# Mutating a minibinder against the TipAS antibiotic-recognition domain

The surface this binder covered on the TipAS antibiotic-recognition domain, from Bacillota, ran from a cluster of tryptophans beside an exposed loop, across a hydrophobic stretch edged with tyrosines, to a patch of charged side chains. The 70-residue minibinder lay against it mainly through its second and third helices.

Target sequence: MLEALKEAMLSGDPAGEAAQRAADLHRQWLGFWWNHYSKEAHAGLARMYVEDERFKAYYDRVHPGAAEFLKEAILIYTGMKDR

Starting binder: SPLSPEQQKIVKEYGEKAAKELGILENVARAEIVNSIMIFMDENGPDPDLDELKKYLEERIPYWKELLSQ

Backbone model:
């Protein structure tokens, strides 16, 4: 997932194919432990990536702004960007 | 690779605890716990001491509660 996020950051487009692939890989990693997938839970977690300083720092090690980029990619992936 | 059987039990236990304490859906809480475990393992190795992992998660829940109250 983190390698895919780094590649998607090079594109600069959270709606692009690379970013959406990274969001899907993130879903697959978490989906092994959820009872069932929900777009609301995925989007809720994505929003925490910029608010939880440890989550943010973890993803920002990949590239400056990576946590925000991943959040936007996931919000687009789930269809919940305007909510 | 998914988490070990012991780590999966921790996800269930702490997901339920976090959901109750934060007043959120259990699926959201489980996602927070899983992501926290993955970050912990990335920083400390793939087979962390379970007592240290539990202590780490115990500290995360009150932090999230404070964060959500802002």

Nothing here was measured: the structures were predicted, and each binding outcome was computed from the modelled interface. Every variant was compared with the working design, the best one up to that point. All mutations were in the binder.

## P62A

Binder P62, in helix 3, had no consistent contact with the target. With alanine there, the variant was predicted to bind about as well, and proline stayed. Alanine found no partner either, which probably explains the indifference.

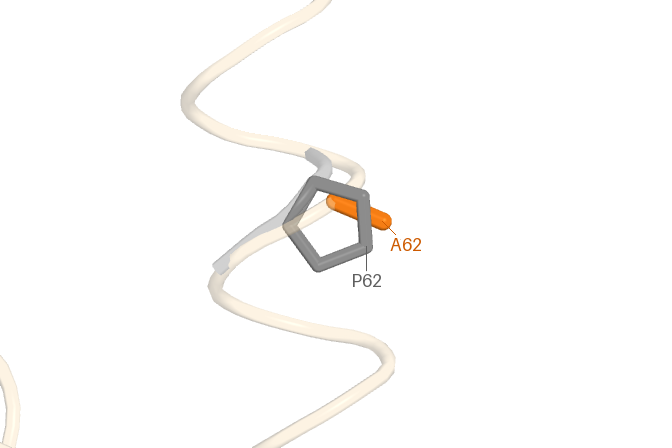
P62A, with the old side chain gray and the new one orange; target residues, blue in close-ups, are too distant to appear here. These views use one predicted model apiece and draw its polar contacts as dashes; the text follows the consensus of the predictions, so the two can differ.

## R60E

In helix 3, R60 formed a salt bridge with target D52 and rested against target R54, despite their shared positive charge. The glutamate variant was predicted to bind worse. It could not be placed reliably on the target, so repulsion from D52 is only a possible cause.

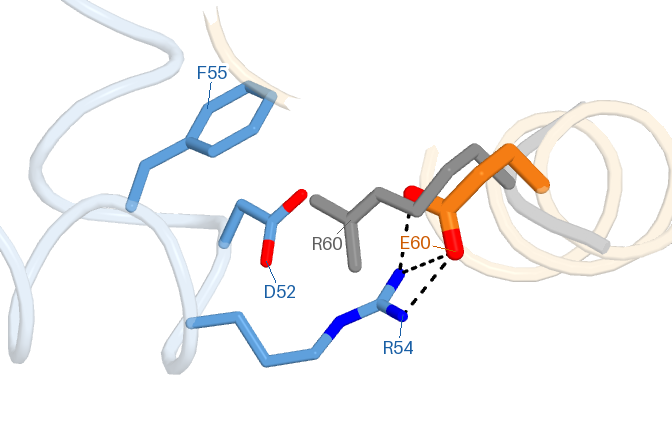
R60E beside target D52, R54 and F55.

## R60K

Lysine replaced the same arginine, keeping a positive charge beside target D52 and R54. Predicted binding was far worse, and no dependable arrangement of the complex emerged. Charge alone apparently did not capture what arginine contributed.

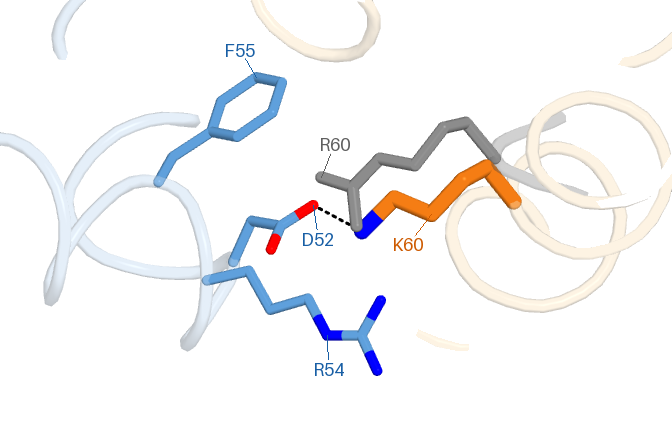
R60K beside target D52, R54 and F55.

## R60N

Asparagine put a short, neutral side chain where R60 had paired with target D52. This variant was predicted to bind better and became the working design. N60 and binder S36 both hydrogen-bonded to target R54, binder L25 reached target A41, and binder N35 switched its hydrogen bond from target Y59 to Y49. Easing the repulsion between arginines may have helped, though several contacts shifted together.

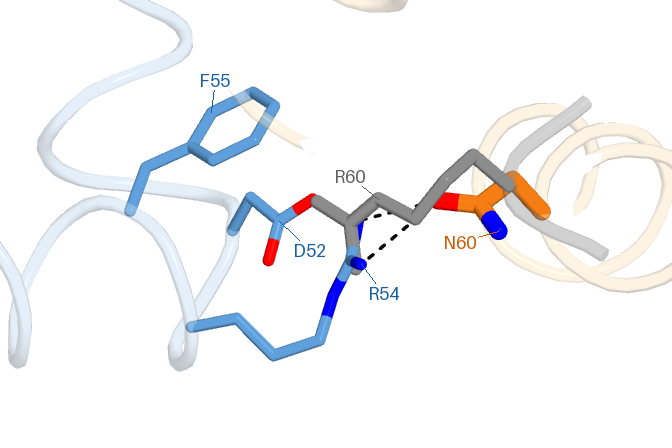
R60N beside target D52, R54 and F55.

## Y56T

Y56, also in helix 3, hydrogen-bonded to target R54. Threonine made predicted binding far worse and left the binder's placement uncertain. Its hydroxyl sits close to the backbone and may have lacked the reach of tyrosine's.

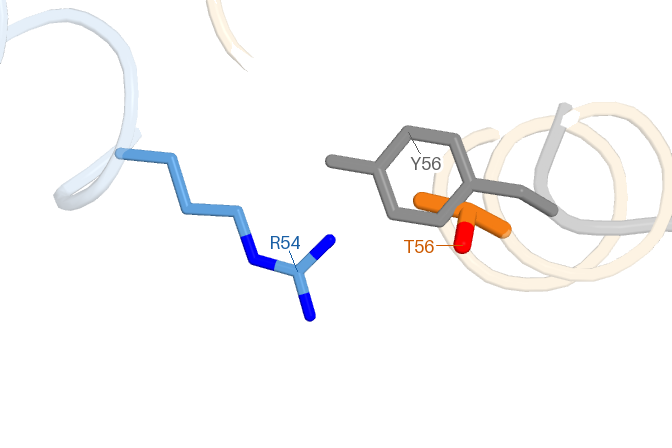
Y56T with target R54.

## N27D

In helix 2, N27 lay against target W34, made a backbone hydrogen bond with it, and bonded to the backbone of target H36. The aspartate variant was predicted to bind better, and N27D joined R60N in the working design. D27 kept those contacts and added a hydrogen bond to the backbone of target N35, although binder L25 and S36 lost their recently gained contacts. A carboxylate readily accepts hydrogen bonds from backbone NH groups, which probably suited this loop.

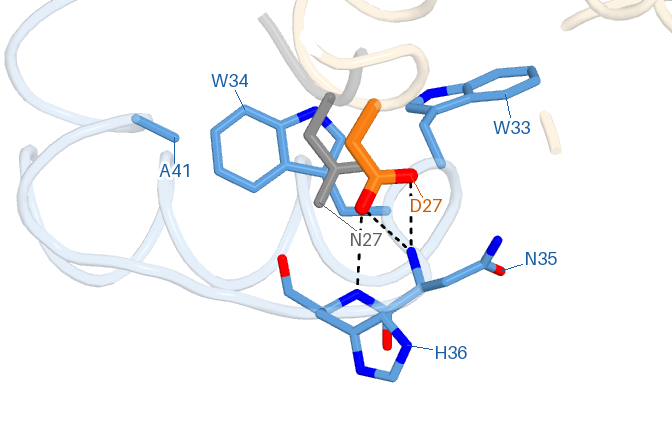
N27D with target W33, W34, N35, H36 and A41.

## V34A

Binder V34, in helix 2, nestled against target W29 and W33. Trimmed to alanine, the design was predicted to bind far worse. A34 still touched both rings, but neighbouring binder residues lost contacts with target A41 and L45 and the hydrogen bond to Y49. Valine's bulk may have helped seat the helix.

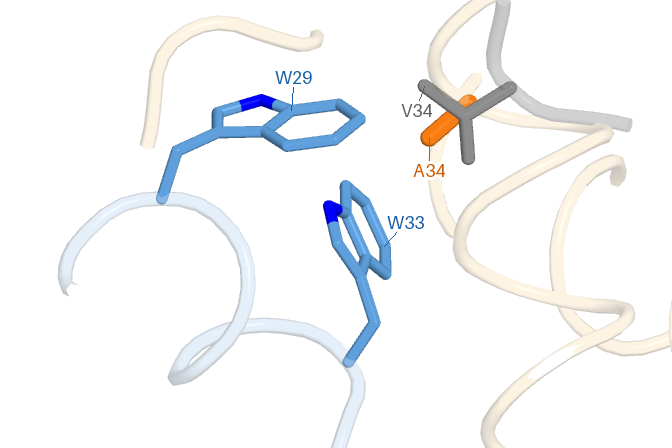
V34A against target W29 and W33.

## A31Q

A31, a turn earlier in helix 2, touched target L45. Glutamine gave far worse predicted binding. It reached target W29 and L30 as well, but binder N35 lost its hold on target Y49. Placing a polar amide among hydrophobic side chains probably cost more than the added contact returned.

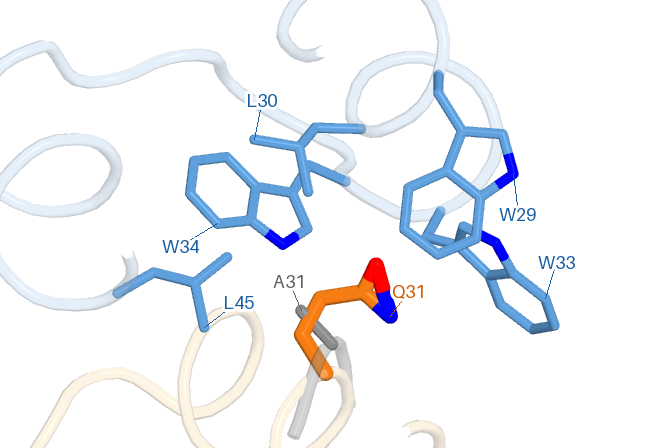
A31Q among target W29, L30, W33, W34 and L45.

## N35Y

Binder N35, in helix 2, hydrogen-bonded to target Y49 and sat against Y49 and F55. The tyrosine variant was predicted to bind far worse, with no trustworthy model of the complex. A large ring may not have fitted where the small amide did.

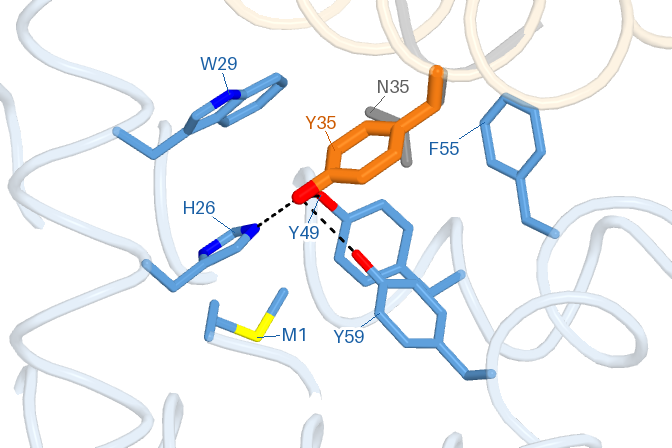
Binder N35Y with nearby target residues, including W29, Y49, F55 and Y59.

## A31V

Valine replaced A31, whose contact was still with target L45. Predicted binding improved, and A31V was carried forward with N27D/R60N. V31 retained L45 and also met target W29, L30, W33 and W34, while binder S36 regained its bond to target R54. The compact, nonpolar branch seemingly filled a hollow without disturbing binder N35 as glutamine had.

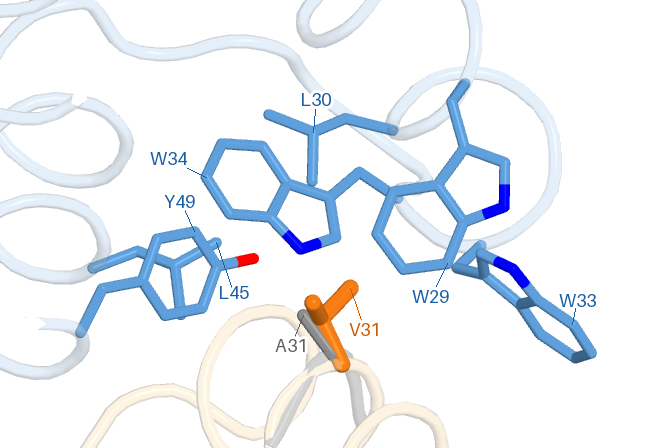
A31V among target W29, L30, W33, W34, L45 and Y49.

## Y63E

Y63, in helix 3, leaned on target D52 and hydrogen-bonded to the backbone of target E53. With glutamate, the design was predicted to bind worse. E63 formed a salt bridge with target R54, but binder S36 and Y56 lost their hydrogen bonds to that arginine. The new charge pair apparently did not repay those losses and the missing ring.

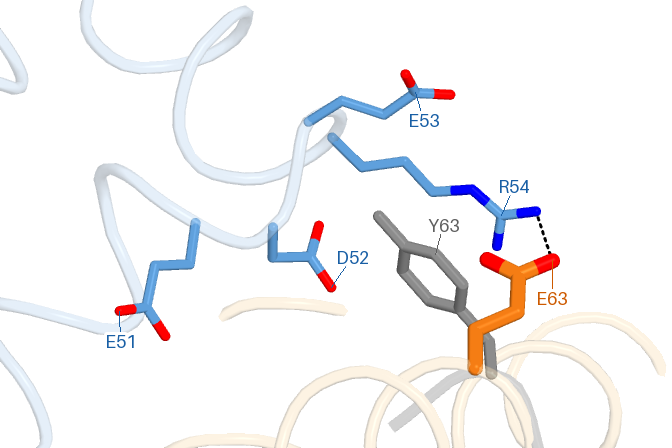
Y63E near target E51, D52, E53 and R54.

## D27R

Binder D27 held the target loop through hydrogen bonds with W34, N35 and H36. Arginine in its place was predicted to bind far worse. No reliable binding geometry was found, but a long, positive hydrogen-bond donor would be a poor substitute for a short acceptor.

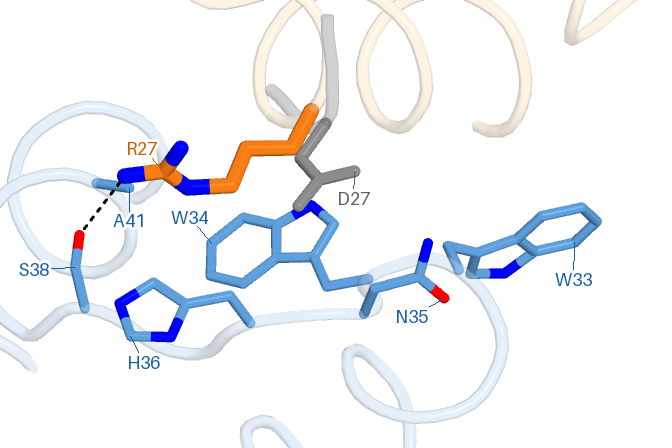
D27R with target W33, W34, N35, H36, S38 and A41.

## D27G

Glycine removed the side chain with which D27 gripped that same loop. Again, predicted binding was far worse. G27 only grazed target W33 and W34, and the hydrogen bonds disappeared. This suggested that aspartate made a real contribution, though glycine may also have loosened the helix.

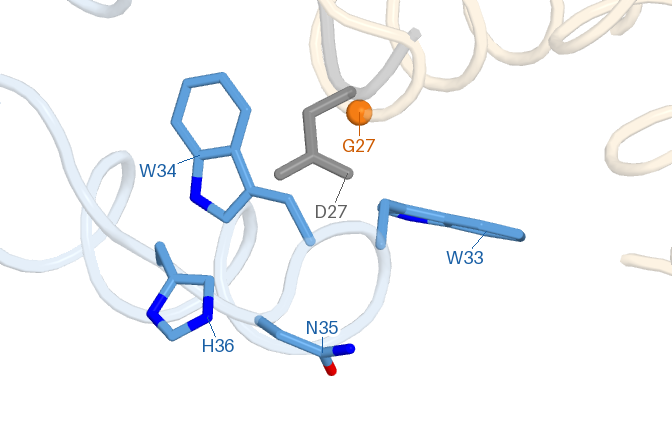
D27G with target W33, W34, N35 and H36.

## W64Y

In helix 3, W64 pressed against target M48 and F55 and hydrogen-bonded to target D52. The tyrosine variant was predicted to bind far worse. Y64 made only glancing contact with target D52 and R54. Tryptophan's larger ring system probably let it cover the hydrophobic patch while pointing its NH at the aspartate.

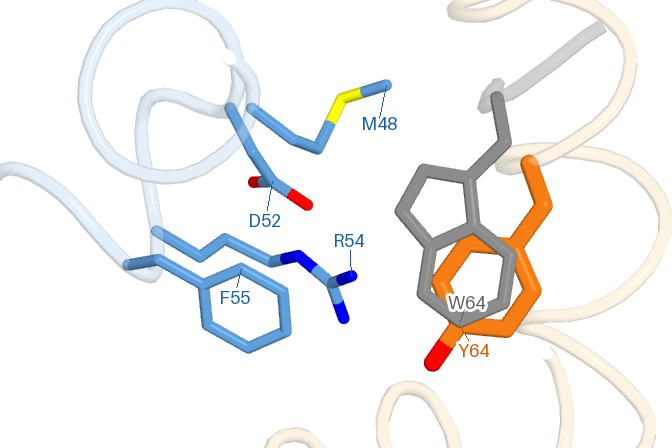
W64Y near target M48, D52, R54 and F55.

## V34M

Methionine lengthened the side chain at binder V34, which still faced target W29 and W33. The result was far worse predicted binding. M34 touched both rings, but binder D27 lost its bond to target H36, and binder R30 and E32 lost packing against target W33 and F55, respectively. Together with V34A, this suggested a site closely matched to valine's size and shape.

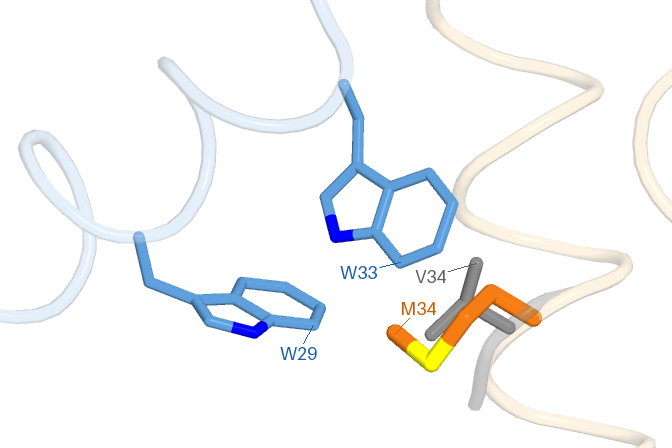
V34M against target W29 and W33.

## V31F

Binder V31 sat among target W29, L30, W33, W34 and L45. Enlarged to phenylalanine, it gave a variant predicted to bind far worse. F31 kept those neighbours except W34, while binder D27 lost its bonds to the backbone of target N35 and H36. The ring probably overfilled the hollow and pushed the helix away from the loop.

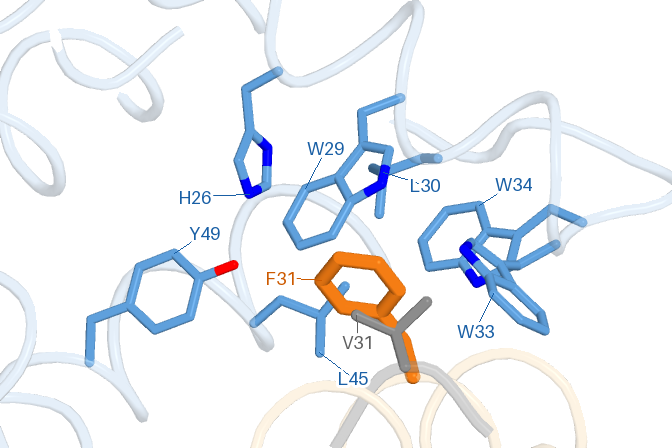
V31F among target H26, W29, L30, W33, W34, L45 and Y49.

## N60R

By now binder N60 only brushed target R54, and this mutation restored the starting arginine. The variant was predicted to bind better and became the working design. R60 recovered its salt bridge with target D52 and its packing against the like-charged R54, while binder S36 lost its bond to R54. The preference at position 60 had thus reversed once N27D/A31V were present. Those mutations may have seated the binder so that asparagine offered little, but the contacts did not fully explain the reversal.

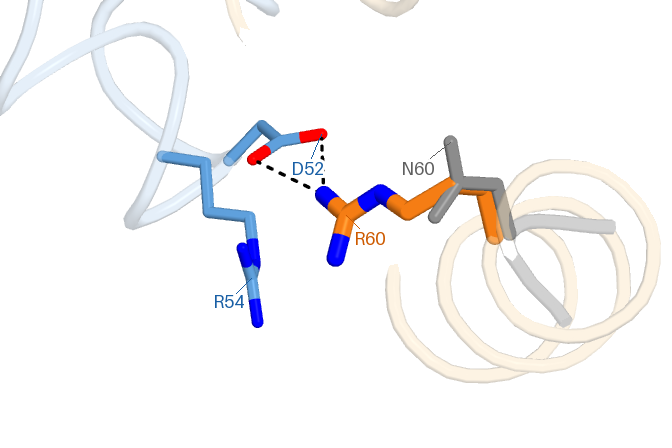
N60R beside target D52 and R54.

## The final design: N27D/A31V

The best design differed from the start only by N27D/A31V. It was predicted to bind far better than the starting binder, and its interface was modelled with confidence.

Final binder: SPLSPEQQKIVKEYGEKAAKELGILEDVARVEIVNSIMIFMDENGPDPDLDELKKYLEERIPYWKELLSQ

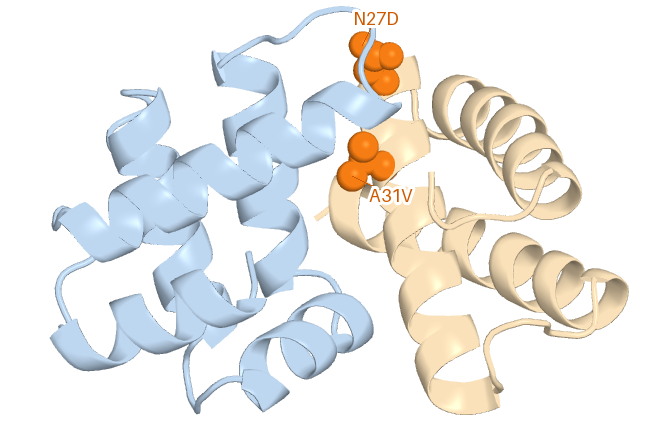
The final complex, with the target pale blue, the binder pale orange and the side chains changed by N27D/A31V as orange spheres.

## What this target wants from a binder

Along binder helix 2, the predictions favored compact, closely fitting side chains: aspartate at 27 to bond with the target's loop backbone, valines at 31 and 34 against the tryptophan cluster, and asparagine at 35 to bond with target Y49.

Along helix 3, they favored keeping the large aromatics: Y56 against target R54, Y63 beside target D52 and E53, and W64 spanning target M48, F55 and D52. At 60, arginine paired with target D52 was preferred in the final setting, although asparagine was preferred in the starting one.

The predictions argued against arginine or glycine at 27, glutamine or phenylalanine at 31, alanine or methionine at 34, tyrosine at 35, and lysine or glutamate at 60. An added contact or salt bridge was no guarantee of better predicted binding, particularly when it displaced hydrogen bonds nearby.